Reading an antibody interface with Nitrosomonas acylphosphatase

A phenylalanine on one strand of this acylphosphatase from Nitrosomonas offers a broad, nonpolar ring, and the starting antibody Fv gathers light-chain side chains around it. The structures described here, and every gain, loss or tie in binding, come from computation and not from measurement.

Target sequence: MKRISFYVTGNVQNVMFRQTFIRGAQKRKLKGGASNDTKYSNRVHCSLEGESAAIDEMISKLRTGKPINSWNAHVEVLHFYDYFTEISEHQVTTENVNQHHWSPNVEFYL

Starting antibody: VH: EVQLLESGGGLVQPGGSLRLSCAASGFTFSKYSMAWVRQAPGKGLEWVSLLSDDEELIYYADSVKGRFTISRDNSKNTLFLQMNRLRVEDTAVYFCVRAPKDSPKSFDLWGRGTLVTVSS VL: DIQMTQSPSTLSASVGDRVTMTCRASQTVYFVLAWYQQKPGKAPKLLIYQINKLQSGIPSRFSGSGSGTEFTLTISSLQPDDVATYYCQQGFQGITFGLGTKVEIK

Modelled complex:
């Protein structure tokens, strides 16, 4: 079992990135959290917790820089923190994702 | 010309203090993470500290935590390392280094280094 | 702490030889792996970052490969200018360098 936190930059705010990230975590049976940065509109803070191989595979896909949804959300830079931000501290989580009002027209590729 | 120039090294007794400076030129200093890496005579490289461009991420090697303080003055294009309670094992050449924007924990620009000798 | 083990500690080869050296991490460092060259009396120079990305201005005879915990630096055709010590470095958790591989010409 592994726990990591990191930030991503790119086209990651206002393009359904947080939901896409959390659905990707759910698909892999991971706990996840994602939070928009309040200072930088191109930055999102992320946490993943769970099976190491699943985390590694998800990081690999994010790092490709390819669109992860039909709104062209994608990652340009991925930077690991030396600390872990608990899943419950994030804006959108694997626990609360269904409590948000999301656009129904998003296709997820993550 | 893109460069980093360290200063402030010298001979100091154990328990003493020293302040290193690093002057940056030829690039937009305030947009880069900066770090210190040291090398004891005849030895390999050891990272000391890293400070992000916006100063929100500050990291120290365990060997210097509580004794060294990294800081920067973006208006003067200068990085600092305050070294307190110096020990003989802190003797090294100290390099000022810059991290690339897309890889903030690798170092694409190195200064020439400044020698710090801690000896009684 | 993530430990970086480099091998061999010294490598001798002839001009024109293909040279490889390895770096092993005590745990995954994901993609946060760099290689540096250092000549005596000089500051290190970045060769490769993010495992396999060639730094601007570095000759294409240098390449990096690997994943997770095991990484390789390759010089496709050794030149006299490549006599140096080579360090790997991880940046996933903290920052740790290997002890170096010294490359010599026979």
């Amino acid at each position: 079992m592994k726990r990591i936190s990191f930030y991503v930059t790119g086209n990651v705010q206002n393009v359904m990135f947080r939901q896409t990230f959390i659905r990707g975590a759910q698909k892999r049976k991971l706990k996840g959290g994602a939070s928009n940065d309040t200072k930088y509109s191109n930055r999102v803070h992320c946490s993943l917790e769970g099976e190491s191989a699943a985390i590694d595979e998800m990081i690999s896909k994010l790092r490709t820089g390819k669109p992860i949804n039909s709104w062209n959300a994608h990652v340009e830079v991925l930077h690991f923190y030396d600390y872990f931000t608990e899943i419950s501290e994030h804006q959108v989580t694997t626990e609360n994702v269904n409590q948000h009002h999301w656009s129904p027209n998003v296709e997820f590729y993550l | 010309e893109v460069q980093l120039l360290e200063s402030g090294g010298g001979l100091v007794q154990p328990g003493g203090s020293l302040r290193l400076s690093c002057a940056a030129s030829g690039f937009t200093f305030s947009k880069y993470s900066m770090a210190w890496v040291r090398q004891a005579p005849g030895k390999g490289l050891e990272w000391v500290s890293l400070l992000s461009d916006d100063e929100e991420l500050i990291y120290y090697a365990d060997s210097v935590k509580g004794r060294f303080t990294i800081s920067r003055d973006n208006s003067k294009n200068t990085l600092f390392l305050q070294m307190n309670r110096l020990r003989v094992e802190d003797t090294a050449v100290y390099f000022c280094v810059r991290a690339p924007k897309d890889s903030p924990k690798s170092f694409d620009l190195w200064g020439r280094g400044t020698l710090v000798t801690v000896s009684s | 702490d993530i430990q970086m083990t480099q091998s061999p500690s010294t490598l001798s080869a002839s001009v024109g030889d293909r040279v490889t050296m390895t770096c092993r991490a005590s745990q995954t460092v994901y993609f946060v792996l760099a290689w540096y060259q250092q000549k005596p009396g000089k500051a290190p120079k970045l060769l490769i970052y993010q495992i396999n990305k060639l730094q601007s201005g570095i000759p294409s005879r240098f390449s990096g490969s690997g994943s997770g915990t095991e990484f390789t630096l390759t010089i496709s055709s050794l030149q006299p200018d490549d006599v140096a010590t080579y360090y790997c470095q991880q940046g996933f958790q903290g920052i740790t360098f290997g002890l170096g591989t010294k490359v010599e010409i026979k």

Heavy-chain residues carry the prefix H:, light-chain residues L:, and target residues none; numbering is sequential along each chain. The phenylalanine is Phe80, flanked by His79, Tyr81 and Asp82, with a helix bearing Asp56, Ile59 and Arg63 nearby. Each mutant is built on and compared with the baseline, the best design so far.

What happens with glycine in place of H:Tyr59, which rests against Asp82 from CDR-H2, and arginine in place of H:Pro104, which meets His79 from CDR-H3? The mutant is predicted to bind far worse, and no reliable complex emerges. Glycine removes a packing surface, while arginine puts a long, charged chain where a compact ring sat. Either could be responsible.

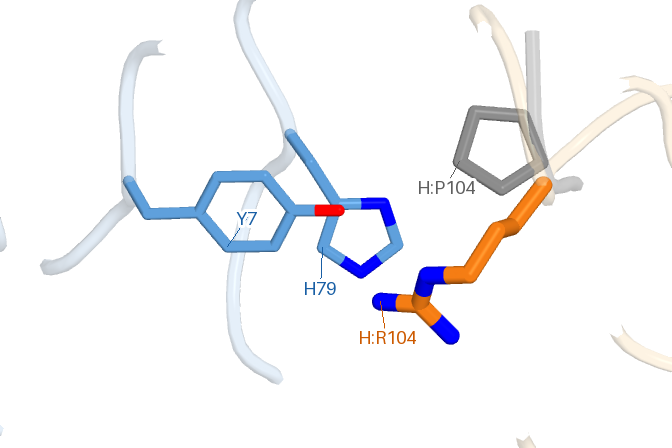
Arginine in place of H:Pro104, overlaid on the baseline pose near Tyr7 and His79, with the old side chain gray, the new one orange and target residues blue. Only one of the repeated predictions is pictured each time, with dashes for its possible hydrogen bonds; the text counts only contacts that most of the models share.

How does the design fare with methionine in place of that same H:Pro104, and tyrosine in place of L:Phe92, a CDR-L3 residue touching Ile4 and Phe80? Computed binding goes up, and both substitutions enter the baseline. The methionine reaches Tyr7 as well as His79, while the tyrosine keeps Phe80 but leaves Ile4. Hydrogen bonds also appear from H:Asp54 to Tyr40 and from H:Tyr59 to His79. A flexible, nonpolar chain may fit these target rings well, but the gain belongs to the pair.

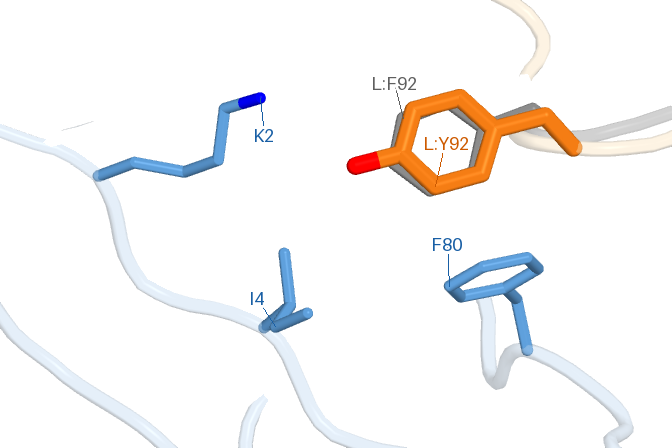
Tyrosine in place of L:Phe92, with Lys2, Ile4 and Phe80.

In CDR-L1, L:Tyr30 hydrogen-bonds to Lys2 and Asp56 and lies against Asp56, Ile59 and Phe80. What follows from leucine in its place, with lysine in place of L:Tyr92, another neighbor of Phe80? This is a much poorer predicted binder, with no dependable pose. Leucine cannot make those hydrogen bonds, and both aromatic rings are gone, which probably leaves Phe80 poorly covered.

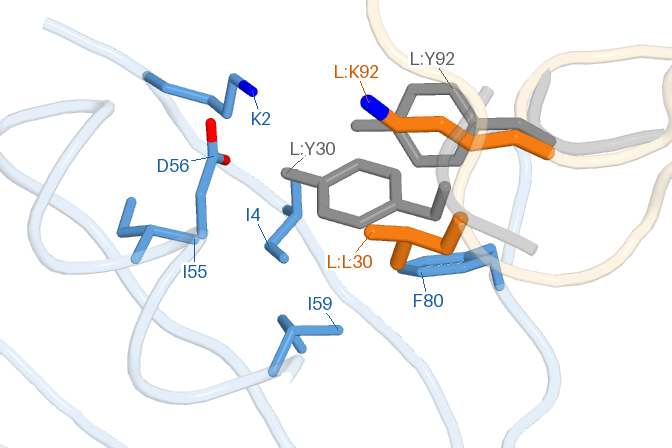
Leucine in place of L:Tyr30 and lysine in place of L:Tyr92, overlaid on the baseline pose near Lys2, Asp56 and Phe80.

Neither H:Lys101 nor H:Asp108 in CDR-H3 makes steady contact with the target. What is the effect of serine in place of the lysine and glycine in place of the aspartate? The mutant underperforms badly in silico and cannot be placed with confidence. Direct contacts do not explain this. An aspartate at the base of CDR-H3 often braces the loop, so a change of shape is one possibility.

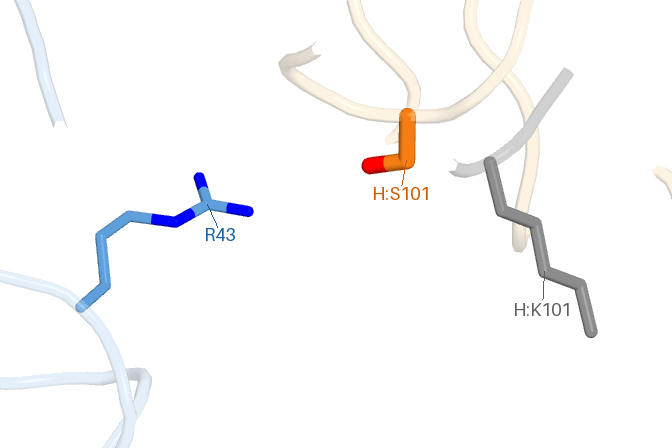
Serine in place of H:Lys101, overlaid on the baseline pose near Arg43.

What about threonine in place of H:Met104, which touches Tyr7 and His79, and tryptophan in place of L:Tyr92, beside Phe80? The design ranks far lower, and its pose is uncertain. Short, branched threonine may lack methionine's reach, and tryptophan may be too bulky for the space beside Phe80.

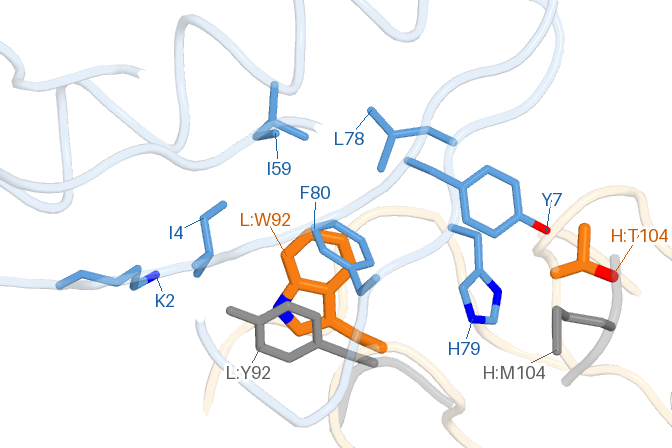
Threonine in place of H:Met104 and tryptophan in place of L:Tyr92, overlaid on the baseline pose near Tyr7, His79 and Phe80.

The backbone of L:Gly94 in CDR-L3 hydrogen-bonds to Asp82. How does tyrosine in its place perform, together with alanine in place of L:Tyr30, the partner of Lys2, Asp56, Ile59 and Phe80? Computed binding drops steeply, leaving no credible pose. Alanine gives up both ring and hydroxyl, a likely cost, and the new tyrosine adds bulk where there was no side chain.

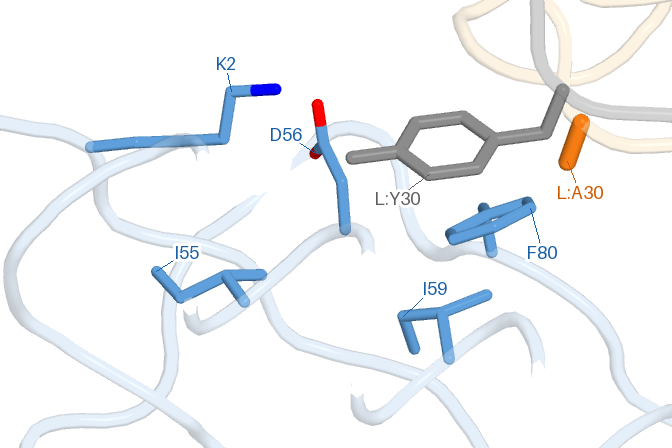
Alanine in place of L:Tyr30, overlaid on the baseline pose near Lys2, Asp56, Ile59 and Phe80.

What comes of leucine in place of H:Pro100 and serine in place of H:Lys101, neither of which steadily touches the target? The mutant is predicted to bind far better, and both substitutions are carried forward. The new residues make no steady contact either, so the effect is presumably indirect: releasing proline's backbone constraint may let CDR-H3 settle more favorably. The same serine fared badly alongside glycine in place of H:Asp108, so its companion substitution evidently matters.

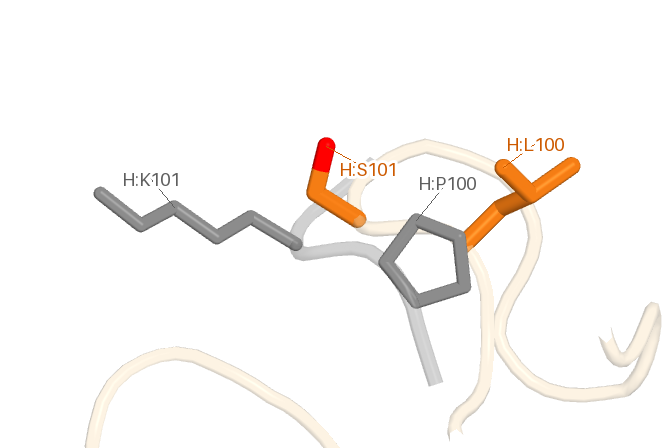
Leucine in place of H:Pro100 and serine in place of H:Lys101, with no target residue near enough to draw.

L:Phe31 lies against Arg63, Leu78 and Phe80. What results from glycine in its place, plus leucine in place of L:Tyr30, which bridges Lys2, Asp56, Ile59 and Phe80? The mutant ranks well below the baseline and has no trustworthy pose. These adjacent rings span the target's helix and strand, and losing both probably strips away much of the nonpolar contact.

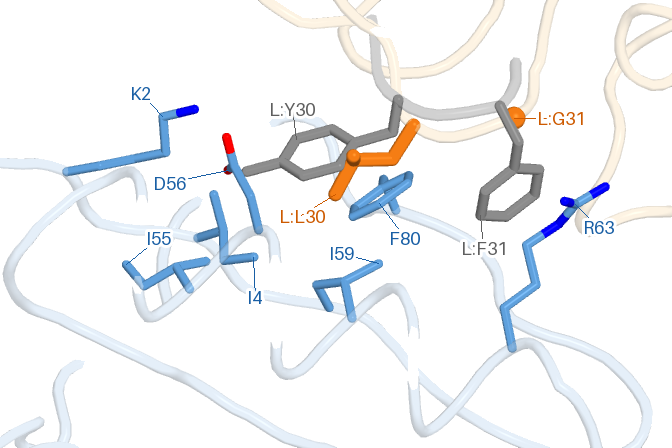
Leucine in place of L:Tyr30 and glycine in place of L:Phe31, overlaid on the baseline pose near Asp56, Arg63 and Phe80.

L:Val32 and L:Tyr92 both touch Phe80. How do asparagine in place of the valine and phenylalanine in place of the tyrosine compare? Predicted binding is far worse, with no well-defined complex. Phenylalanine at L:92 supported a pose in the starting design, so suspicion falls more on asparagine, whose polar amide is an awkward neighbor for a nonpolar ring.

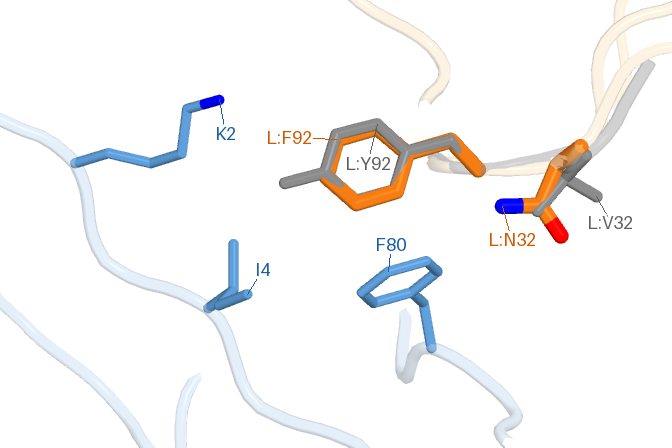
Asparagine in place of L:Val32 and phenylalanine in place of L:Tyr92, with Lys2, Ile4 and Phe80.

Asp82 meets both the side chain of H:Tyr59 and the backbone of L:Gly94. What happens with lysine in place of the tyrosine and methionine in place of the glycine? The result is a far poorer predicted binder that finds no convincing pose. Lysine could in principle pair with Asp82, but it lacks tyrosine's flat face, and methionine may crowd the backbone contact.

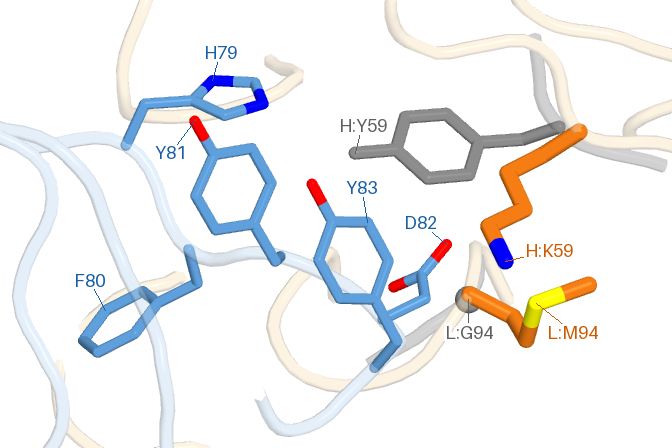
Lysine in place of H:Tyr59 and methionine in place of L:Gly94, with Tyr81, Asp82 and Tyr83.

Consider threonine in place of H:Asp102, which only grazes Val77, and lysine in place of L:Tyr30, which contacts Lys2, Asp56, Ile59 and Phe80: which way does the prediction move? Computed binding goes sharply down, and the pose becomes unreliable. Although lysine might attract Asp56, it also brings positive charge near Lys2 and removes the ring. That seems the likelier cause, though the threonine may contribute.

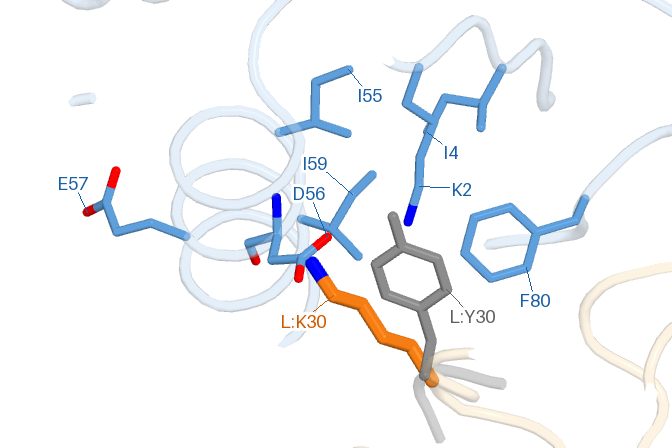
Lysine in place of L:Tyr30, overlaid on the baseline pose near Lys2, Asp56 and Phe80.

H:Lys105 leans on His79 and forms a salt bridge with Asp82. What is the effect of arginine in its place, and arginine in place of L:Gly94, the backbone partner of Asp82? The mutant underperforms by a wide margin in silico, without a settled pose. Charge is conserved at H:105, but two large, positive groups around one aspartate may crowd and repel each other.

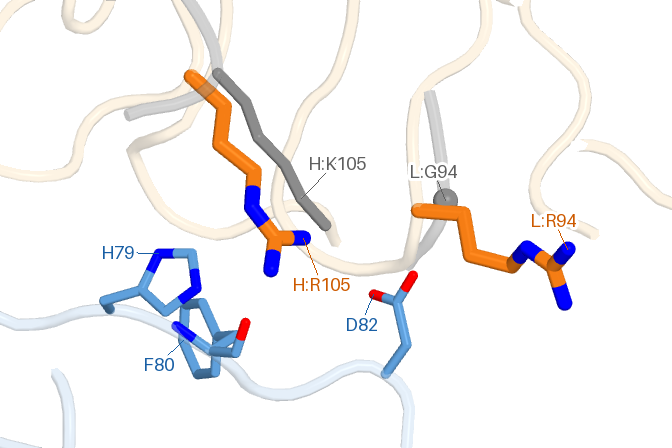
Arginine in place of both H:Lys105 and L:Gly94, overlaid on the baseline pose near His79, Phe80 and Asp82.

How does the design respond to phenylalanine in place of L:Tyr92, next to Phe80, and tyrosine in place of L:Gly94, bonded to Asp82? It is predicted to bind worse, though it keeps a pose. The phenylalanine touches Ile4 and Phe80, and the tyrosine retains the backbone bond while resting on Asp82. However, L:Gln93 loses a hydrogen bond to the backbone of Tyr81, suggesting a shift in CDR-L3. Because tyrosine at L:94 permits a pose here, alanine at L:30 looks the likelier cause of the earlier collapse.

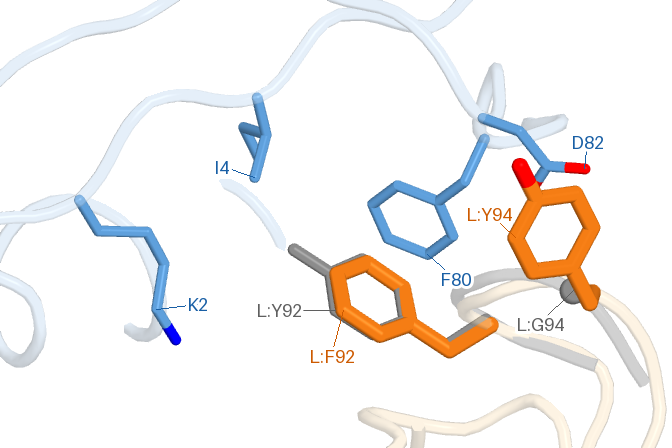
Phenylalanine in place of L:Tyr92 and tyrosine in place of L:Gly94, with Ile4, Phe80 and Asp82.

In the current baseline, H:Met104 touches His79 and L:Tyr92 touches Phe80. What if the starting residues return, with proline in place of the methionine and phenylalanine in place of the tyrosine? The mutant ranks far lower. Proline still meets His79, and phenylalanine meets Ile4 and Phe80, so the contacts do not account for the drop. It agrees with the earlier gain from the opposite substitutions, again without separating them.

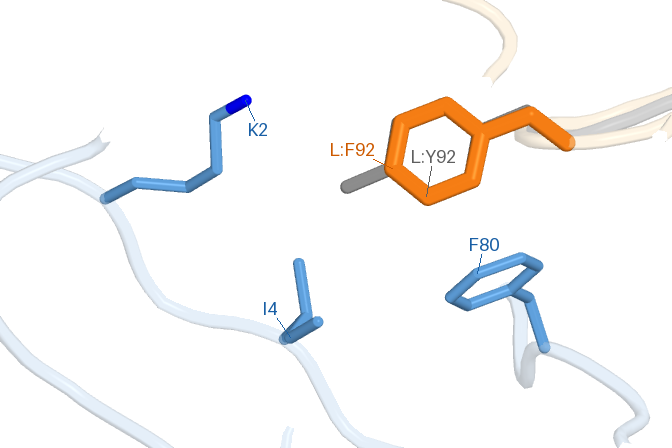
Phenylalanine in place of L:Tyr92, with Lys2, Ile4 and Phe80.

What follows from glycine in place of H:Tyr59, against Asp82, and tryptophan in place of L:Tyr30, among Lys2, Asp56, Ile59 and Phe80? Computed binding falls a long way, and no pose is secure. Tryptophan is aromatic but larger and lacks the hydroxyl, so it may not reproduce tyrosine's hydrogen bonds. The glycine, also present in an earlier steep loss, could be just as costly.

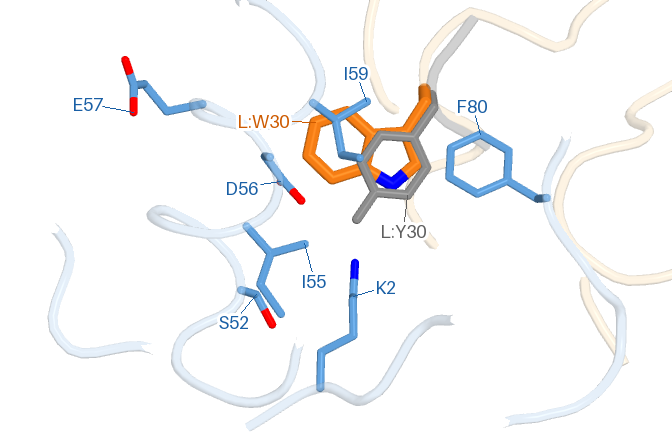
Tryptophan in place of L:Tyr30, overlaid on the baseline pose near Lys2, Asp56, Ile59 and Phe80.

L:Lys53 in CDR-L2 sits close to the similarly charged Arg63. How does glutamine in its place fare, along with histidine in place of L:Gly94, which bonds to Asp82? The mutant is a poorer predicted binder. Glutamine removes the like-charge pairing and makes no steady contact, while histidine keeps the backbone bond and lies against Asp82. The contacts give no clear reason, but every mutant with a side chain at L:94 ranks lower, hinting that the loop prefers glycine.

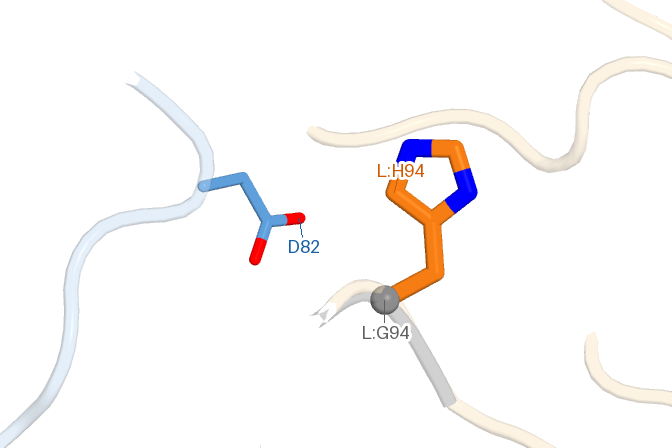
Histidine in place of L:Gly94, with Asp82.

The best design overall carries H:Leu100, H:Ser101, H:Met104 and L:Tyr92. It is predicted to bind far better than the start, with moderate confidence in the modelled interface.

Its sequence: VH: EVQLLESGGGLVQPGGSLRLSCAASGFTFSKYSMAWVRQAPGKGLEWVSLLSDDEELIYYADSVKGRFTISRDNSKNTLFLQMNRLRVEDTAVYFCVRALSDSMKSFDLWGRGTLVTVSS VL: DIQMTQSPSTLSASVGDRVTMTCRASQTVYFVLAWYQQKPGKAPKLLIYQINKLQSGIPSRFSGSGSGTEFTLTISSLQPDDVATYYCQQGYQGITFGLGTKVEIK

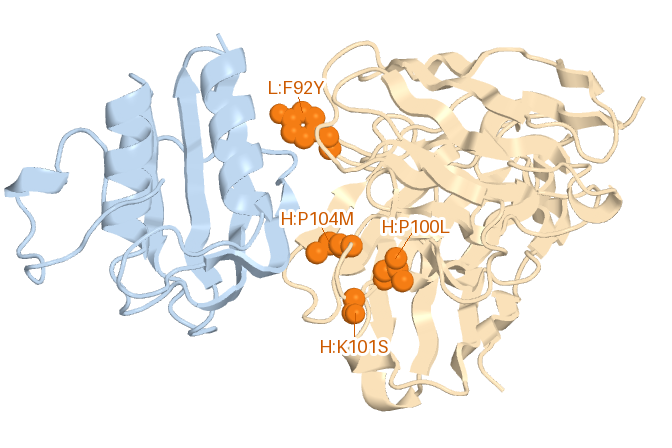
The final complex, with the target pale blue, the antibody pale orange and side chains that differ from the start as orange spheres.

The predictions favor aromatic and nonpolar cover for Phe80, supplied by L:Tyr30, L:Phe31, L:Val32 and L:Tyr92. Tyrosine seems especially suited to L:30, where it also hydrogen-bonds to Lys2 and Asp56. Along His79 and Asp82, they favor flexible, nonpolar H:Met104, the salt bridge of H:Lys105, the ring of H:Tyr59 and glycine at L:94. H:Asp54, H:Leu57, L:Gln50 and L:Gln93 add contacts with Tyr40, Tyr81 and Arg63, though none is varied. Behind the interface, H:Leu100 and H:Ser101 are favored together, with H:Asp108 retained.

Since all substitutions come in pairs, individual preferences remain inferences. The predictions argue against removing rings or adding charge around Phe80, enlarging its tyrosine neighbors to tryptophan, and crowding Asp82 with bulky side chains.